# Antibody variants against a Ceetrepovirus DUF551 domain-containing protein

The site on the DUF551 domain-containing protein from Ceetrepovirus posed a mixed chemical problem. Its strands and loops presented tryptophans, phenylalanines and prolines among acidic side chains and polar backbone, so an antibody Fv had to cover nonpolar surface without leaving buried polar groups unpaired. Every structure and binding outcome here came from computation, not experiment.

Target sequence: MTKTLADMTPDERQACVGMWCKIGENWLIIMWIDGDEVGLTSPAWTTPFFETAAKITPRFDIPRAWMPDGTPVKDA

Starting Fv: VH: EVQLVQSGAEVKKPGESLKISCKGSGYIFMRHHIAWVRQMPGKGLEWMGMIFPFNSTTRYSPSFQGQVTISADKSITTAYLQWSSLKASDTAMYYCARLDLPTPEPSLYWGQGTLVTVSS VL: DIVMTQTPLSSPVTLGQPASISCRSSQSLVAQRGYTLLSWLQQRPGQPPRLLIYKASSRASGVPDRFSGSGAGTDFTLKISRVEAEDVGVYYCMQTLEPPPTFGGGTKVEIK

Here is the predicted structure of the unmutated complex.
């Protein structure tokens, strides 16, 4: 079962900020969420990405890039 | 408030090395790209390249690939632009910039500029 | 790289009169979600650039309404309805659709 951001409460969505997701061949970091609109960042800055929550599956199986408040993740 | 503060003006001779800096404050440095932009005297803006400090991913404009090195030290929230051997044609104003894309309204923050003069 | 071509190179104007600056991109600047990723920057003498217009026609915060942007696809225009002394400087179009971001060559607005 694939759980998208659309399947989550607003608080659950905000907790996913700083997590990775994949769209096509691009690995992206969830940068911000505003209602159903999601902003995504690419380390290589290949293309600016905006998507709807229904298309974003946070990768809980991958260590997040940073904490939801933007602070670093402690120890791997 | 977001600030980018660049190192001071430089007067150099051809063949010398140089590393100029851009210190970010007022935001979480590692999660935002920093770009370097050249402006030659009386000329327009030229994108040189960028770095994503989280993992040091860099991308260079083809015109600048192999000509400069872009780096960052996230422990001191500082990005760098570096030449191993300066040329007279490197005389220019150099800006660092943080461009927040993607956002609904892009934010654009610029350093004050570092004037580099290279003359024999 | 996306090539951005600006005209004119210089635009001397009489105070209070309009100015119009054109920008053409070598390919469409429309992103997948329908956003047009064309911005206009203003660089006053001795200052770093600042954002005026984003998404082709949206004014950035604090930008007077005498500045307006228009256009779609590959052809874009910045207009200043009544030029003031503080508008002297160089204006750049900039695309952020594809890395590397690229700039037009600049248009110098000056009071004649």
């Amino acid at each position: 079962m694939t759980k998208t951001l659309a399947d989550m409460t607003p608080d659950e969505r905000q907790a996913c900020v700083g997590m990775w997701c994949k769209i096509g061949e691009n690995w992206l970091i969830i940068m911000w969420i505003d209602g159903d609109e999601v902003g995504l960042t690419s380390p290589a800055w290949t293309t600016p990405f905006f998507e709807t929550a229904a298309k974003i599956t946070p990768r809980f199986d991958i260590p997040r890039a940073w904490m939801p408040d933007g602070t670093p993740v402690k120890d791997a | 408030e977001v600030q980018l503060v660049q190192s001071g003006a430089e007067v150099k001779k051809p063949g010398e090395s140089l590393k100029i800096s851009c210190k970010g404050s007022g935001y979480i440095f590692m999660r935002h790209h920093i770009a370097w932009v050249r402006q030659m005297p009386g000329k327009g803006l030229e994108w040189m390249g960028m770095i994503f400090p989280f993992n040091s991913t860099t991308r260079y404009s083809p015109s600048f690939q192999g000509q400069v090195t872009i780096s960052a030290d996230k422990s001191i929230t500082t990005a760098y632009l570096q030449w191993s051997s300066l040329k007279a044609s490197d005389t220019a104003m150099y800006y660092c910039a943080r461009l927040d894309l993607p956002t609904p309204e892009p934010s654009l923050y610029w350093g004050q500029g570092t004037l580099v003069t290279v003359s024999s | 790289d996306i090539v951005m071509t600006q005209t004119p190179l210089s635009s001397p104007v009489t105070l209070g009169q309009p100015a119009s600056i054109s920008c053409r991109s070598s390919q469409s600047l429309v992103a997948q979600r329908g956003y047009t990723l064309l911005s206009w920057l203003q660089q006053r003498p001795g200052q770093p650039p600042r954002l005026l217009i984003y998404k082709a026609s949206s004014r950035a915060s604090g930008v007077p309404d005498r500045f307006s942007g228009s256009g779609a696809g590959t052809d874009f225009t910045l207009k200043i309805s009544r030029v003031e002394a503080e508008d002297v400087g160089v204006y750049y179009c900039m695309q952020t659709l594809e890395p590397p971001p690229t700039f037009g060559g600049g248009t110098k607005v000056e009071i004649k």

The prefixes H: and L: mark the antibody's heavy and light chains, and unprefixed residues belong to the target. Numbering is sequential along each chain. Each mutant was compared with its parent, the best design up to that point.

## H:Arg28 and H:Arg52

Arginine in place of both H:Ile28 and H:Phe52 was strongly disfavored by the calculation. In the parent, the isoleucine had rested on Gly70 and the phenylalanine on Ile29, Pro43 and Trp66. The mutant could not be placed reliably. Charge probably suited that nonpolar patch poorly, although neither change was tested alone.

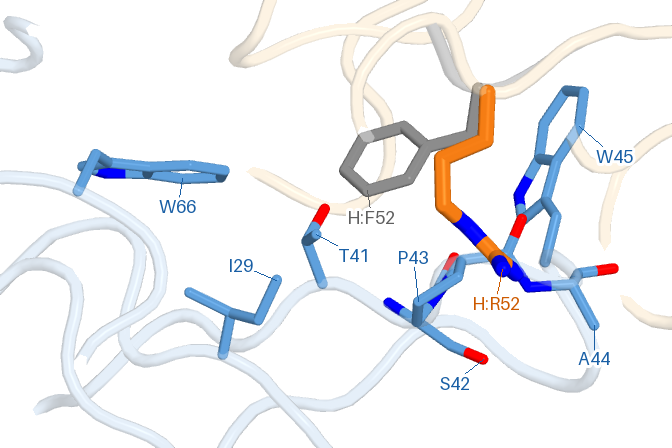
Arginine (orange) in place of H:Phe52 (gray), overlaid on the parent's pose near target residues Ile29, Pro43 and Trp66 (blue). Dashes in these pictures mark polar contacts in a single prediction; the description keeps to bonds found in a majority of the models.

## H:Ser103

With serine in place of H:Thr103, predicted affinity increased, and this mutant became the parent. The CDR-H3 threonine had grazed Trp32 and Phe50, whereas serine grazed only Phe50. Framework residue H:Trp47 also lost contact with Trp45. Removing a methyl group may have relaxed the loop, but the contacts did not explain the gain.

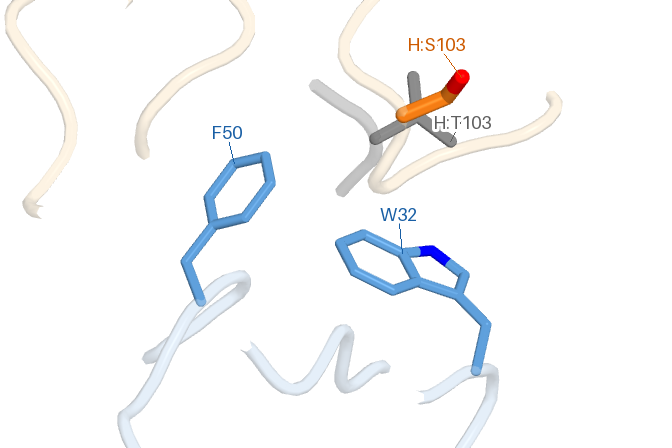
Serine in place of H:Thr103, with Trp32 and Phe50.

## H:Leu54 and H:Tyr99

Leucine in place of H:Phe54, with tyrosine in place of H:Leu99, left predicted affinity essentially unchanged, and the parent was retained. The smaller leucine kept Trp66 but lost Ala65. The tyrosine gave up its predecessor's contact with Trp45, while H:Trp47 regained that ring, possibly in compensation.

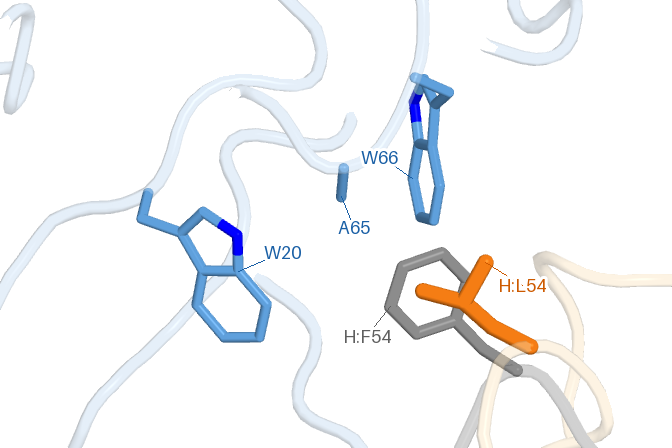
Leucine in place of H:Phe54, with Trp20, Ala65 and Trp66.

## H:Gln31 and H:Gln54

Glutamine in place of both H:Arg31 and H:Phe54 was predicted to diminish binding sharply. Both glutamines still met Trp66, and H:Gln31 exchanged packing against Gly70 for a hydrogen bond to its backbone. H:Gln54 lost Ala65, but so had the tolerated leucine. Polarity beside Trp66 or removal of the arginine was therefore a likelier cause.

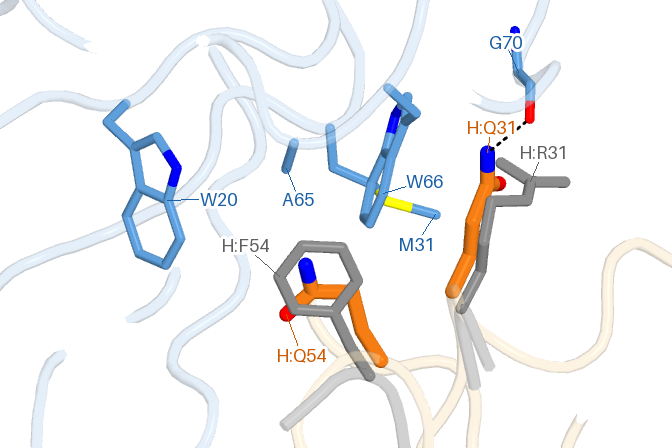
Glutamine in place of H:Arg31 and H:Phe54, with Ala65, Trp66 and Gly70.

## H:Tyr33

Tyrosine in place of H:His33 underperformed in silico. This CDR-H1 histidine had lain against Thr41 and Trp45, hydrogen-bonding to Trp45 and to the backbone of Ser42 and Pro43. Tyrosine preserved only the Ser42 bond and the Trp45 packing. Its longer ring and single hydroxyl apparently could not reproduce the network around the compact imidazole.

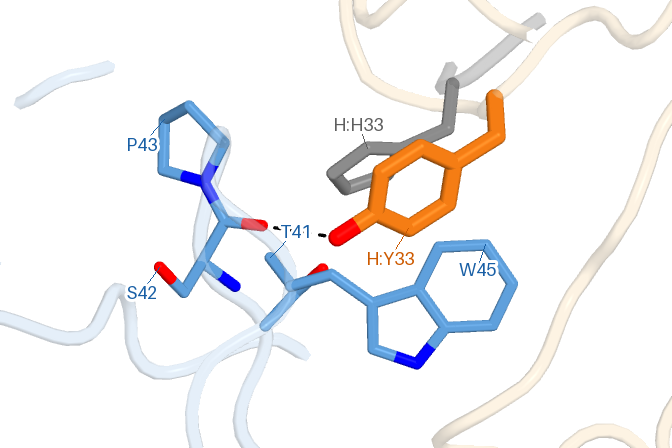
Tyrosine in place of H:His33, with Thr41, Ser42, Pro43 and Trp45.

## H:Asp57 and L:Tyr33

Predicted affinity decreased steeply with aspartate in place of H:Thr57 and tyrosine in place of L:Arg33. The aspartate kept Pro43 but lost Ala44. The tyrosine reached Phe50, Glu51 and Thr52 and hydrogen-bonded to Glu51, but the arginine's salt bridge with Glu37 was gone. Either that loss or a carboxylate beside nonpolar loop residues could have been responsible.

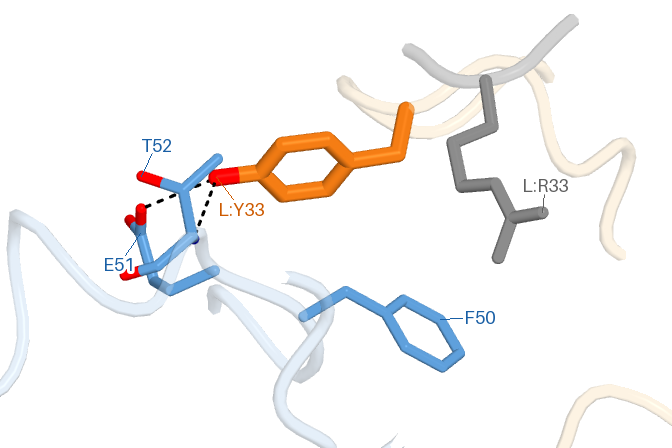
Tyrosine in place of L:Arg33, with the parent overlaid on the mutant's pose near Phe50, Glu51 and Thr52.

## H:Lys103

The calculation disfavored lysine in place of H:Ser103. Serine had only brushed Phe50, whereas lysine settled against Trp32, and neighboring H:Pro102 lost Phe49 and Phe50. The long side chain may have made its own contact at the cost of unseating the proline.

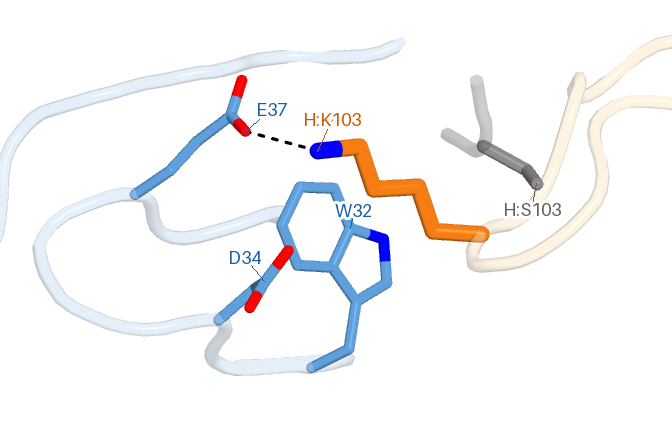
Lysine in place of H:Ser103, with Trp32, Asp34 and Glu37.

## H:Gly102 and L:Ser32

Glycine in place of H:Pro102, with serine in place of L:Gln32, was predicted to diminish binding. Glycine maintained the backbone hydrogen bond to Trp32 but none of the proline's packing against Trp32, Gly39, Leu40, Phe49 and Phe50. The light-chain position remained peripheral, near Glu51, which suggested that the missing ring mattered more.

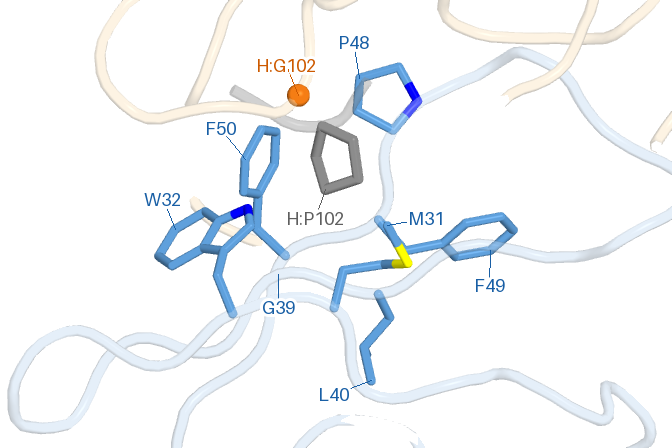
Glycine in place of H:Pro102, with Trp32, Gly39, Leu40, Phe49 and Phe50.

## H:Ile52 and H:Phe102

A mutant with isoleucine in place of H:Phe52 and phenylalanine in place of H:Pro102 underperformed severely in silico. No dependable binding mode emerged. The original residues had fitted separate patches, around Trp66 and Trp32 respectively. Because both replacements were nonpolar, shape probably mattered at one or both positions.

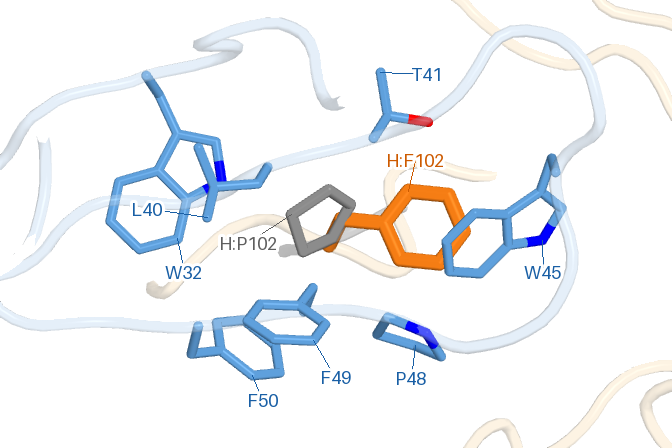
Phenylalanine in place of H:Pro102, with Trp32, Leu40, Phe49 and Phe50.

## H:Gly102

Glycine in place of H:Pro102, on its own, decreased predicted affinity. The backbone bond to Trp32 again survived without the ring's packing, and L:Arg33 lost its salt bridge with Glu37. This change was thus costly by itself, plausibly because proline both filled space among the aromatic residues and stiffened CDR-H3.

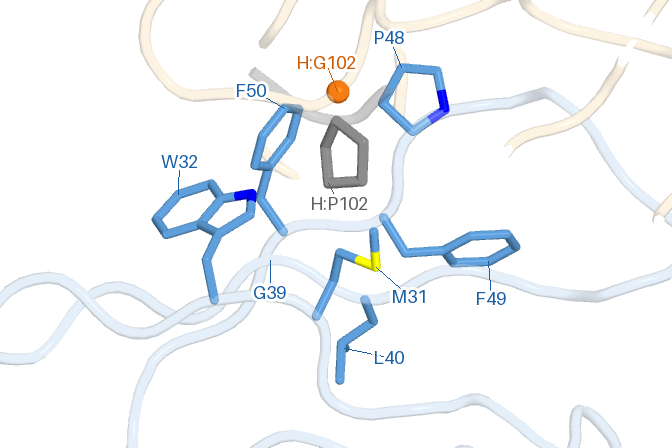
Glycine in place of H:Pro102, with Met31, Trp32, Phe49 and Phe50.

## L:Ser32 and L:Phe33

Serine in place of L:Gln32, with phenylalanine in place of L:Arg33, was heavily disfavored by the calculation. The mutant's position on the target was uncertain. The glutamine had merely skimmed Glu51 and Thr52, so removal of the charged partner of Glu37 seemed the more plausible cause.

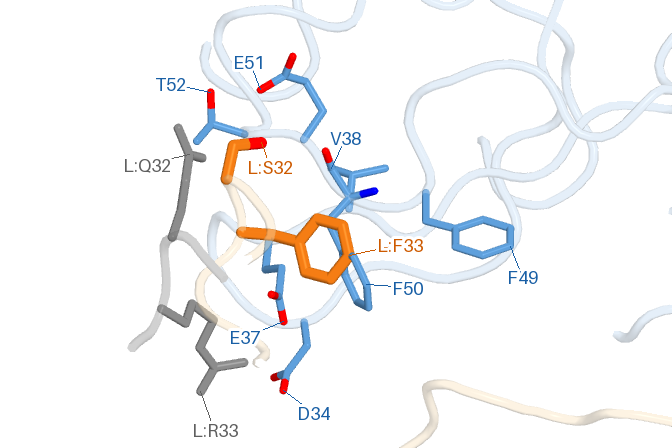
Serine in place of L:Gln32 and phenylalanine in place of L:Arg33, overlaid on the parent's pose near Glu37, Phe50 and Glu51.

## L:Asn33 and L:Ser100

Predicted affinity decreased greatly with asparagine in place of L:Arg33 and serine in place of L:Pro100. Again, no trustworthy complex was obtained. Short, neutral asparagine could not form a salt bridge with Glu37. The proline had made little contact with Trp45 but may have supported the shape of CDR-L3.

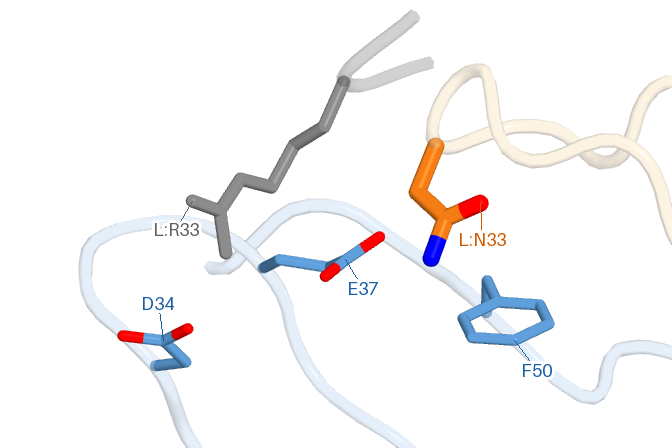
Asparagine in place of L:Arg33, overlaid on the parent's pose near Asp34, Glu37 and Phe50.

## H:Gly102 and L:Phe33

Glycine in place of H:Pro102, with phenylalanine in place of L:Arg33, underperformed in silico. Glycine retained only its backbone bond to Trp32, while phenylalanine lay along Glu37, Phe50, Glu51 and Thr52 without a salt bridge. The contacts did not reveal why the penalty was milder than for the earlier L:Phe33 mutant.

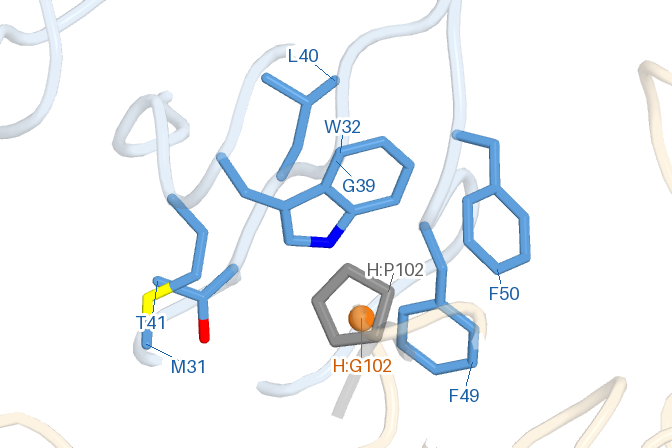
Glycine in place of H:Pro102, with Trp32, Leu40, Thr41 and Phe50.

## H:Val55 and L:Arg35

Valine in place of H:Asn55, with arginine in place of L:Tyr35, was predicted to diminish binding substantially. Valine preserved the Pro43 contact. Arginine stayed against Glu37 and Phe50 and turned the tyrosine's hydrogen bond to Glu37 into a salt bridge, while H:Arg59 lost its bond to the Ala44 backbone. That loss, a second positive charge near L:Arg33, or strain from valine in CDR-H2 may have outweighed the new ion pair.

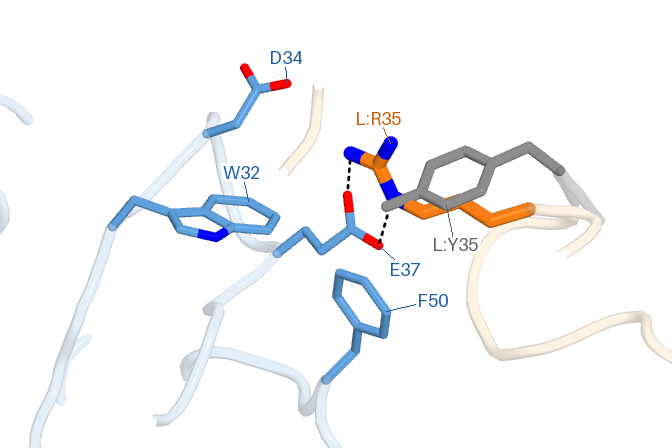
Arginine in place of L:Tyr35, with Trp32, Asp34, Glu37 and Phe50.

## H:Met57 and L:Leu96

Methionine in place of H:Thr57, with leucine in place of L:Thr96, was predicted to boost binding, and both changes were carried forward. Methionine covered Pro43 and Ala44, as threonine had. In CDR-L3, leucine engaged Trp45, whereas its predecessor had only grazed Phe49 and Phe50. Added nonpolar surface around this target loop probably helped, although the two contributions were not separated.

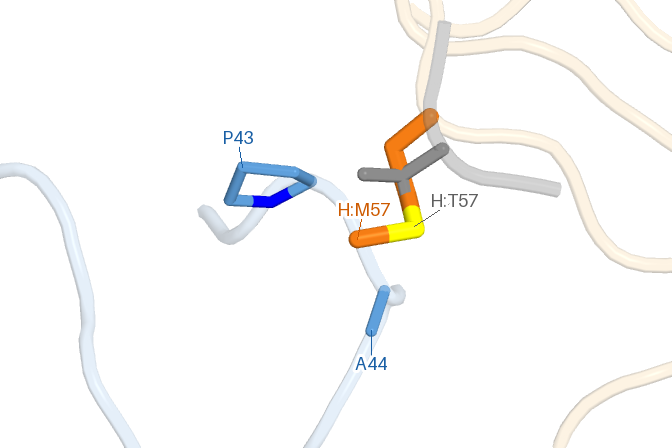
Methionine in place of H:Thr57, with Pro43 and Ala44.

## H:Asn31 and H:Lys59

The calculation disfavored asparagine in place of H:Arg31 together with lysine in place of H:Arg59. Asparagine kept Trp66 and bonded to the Gly70 backbone but no longer reached Met31. Lysine conserved the charge yet lost the hydrogen bond to the Ala44 backbone. Arginine's reach may have mattered at either position.

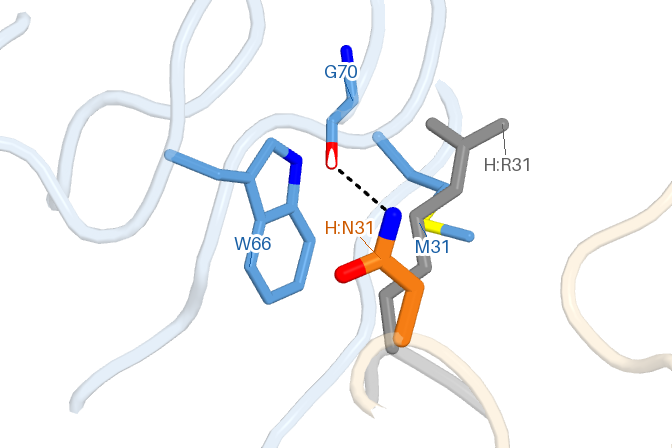
Asparagine in place of H:Arg31, with Met31, Trp66 and Gly70.

## H:Gly103 and L:Ile97

With glycine in place of H:Ser103 and isoleucine in place of L:Leu97, predicted affinity decreased. Both positions stayed marginal, glycine near Trp32 and isoleucine near Thr47 and Phe49. However, H:Pro102 lost Met31 and its backbone bond to Trp32, and H:Leu99 lost Trp45, suggesting that glycine had loosened CDR-H3.

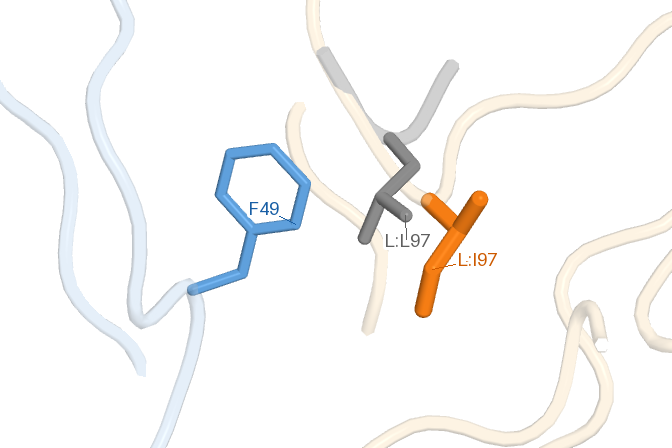
Isoleucine in place of L:Leu97, with Phe49.

## L:Leu35 and L:Leu101

Leucine in place of both L:Tyr35 and L:Pro101 outperformed the parent in silico, and both changes were kept. L:Leu35 remained on Phe50 without the tyrosine's hydrogen bond to Glu37, and L:Leu101 met Trp45 as proline had. Elsewhere, H:Leu101 gained Phe50 and H:Arg31 regained Gly70. A better nonpolar fit from either leucine may have outweighed the lost bond.

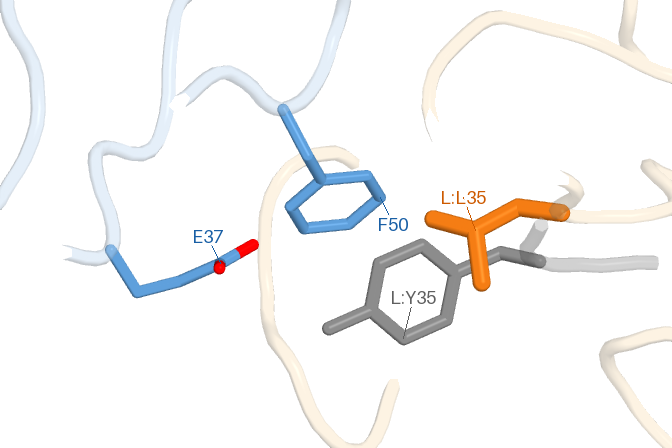
Leucine in place of L:Tyr35, with Glu37 and Phe50.

## The final design and the target's preferences

The best design combined H:Ser103, H:Met57, L:Leu96, L:Leu35 and L:Leu101. The calculation favored it strongly over the start and modelled its interface with confidence.

Final Fv: VH: EVQLVQSGAEVKKPGESLKISCKGSGYIFMRHHIAWVRQMPGKGLEWMGMIFPFNSMTRYSPSFQGQVTISADKSITTAYLQWSSLKASDTAMYYCARLDLPSPEPSLYWGQGTLVTVSS VL: DIVMTQTPLSSPVTLGQPASISCRSSQSLVAQRGLTLLSWLQQRPGQPPRLLIYKASSRASGVPDRFSGSGAGTDFTLKISRVEAEDVGVYYCMQLLEPPLTFGGGTKVEIK

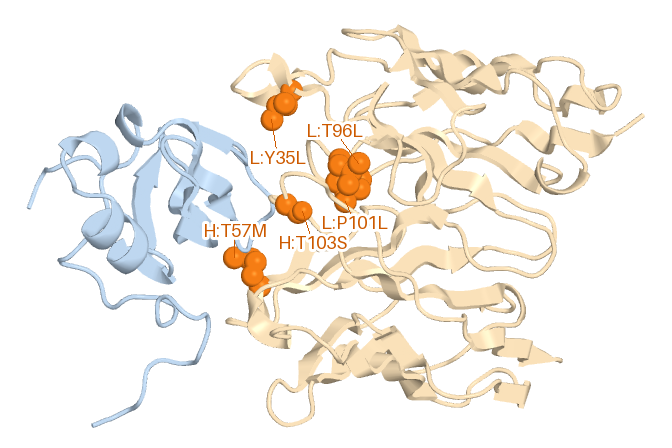
The final complex, with the target pale blue, the antibody pale orange and side chains that differ from the start as orange spheres.

The predictions favored well-fitted nonpolar side chains against the target's rings: H:Pro102 among Trp32, Phe49 and Phe50, H:Phe52 and a hydrophobic residue at H:54 beside Trp66, and H:Met57 over Pro43. Leucines at L:96 and L:101 suited Trp45, and one at L:35 suited Phe50. The preferred polar contacts were specific, with H:His33 and H:Arg59 bonding to the backbone from Ser42 to Ala44 and L:Arg33 pairing with Glu37. Serine was the best residue tried at H:103.

Single changes argued against glycine at H:102, lysine at H:103 and tyrosine at H:33. Evidence at the other positions came from paired changes and was less certain. It pointed to avoiding charged or polar replacements for the CDR-H2 phenylalanines, aspartate at H:57, arginine at L:35 and any loss of L:Arg33.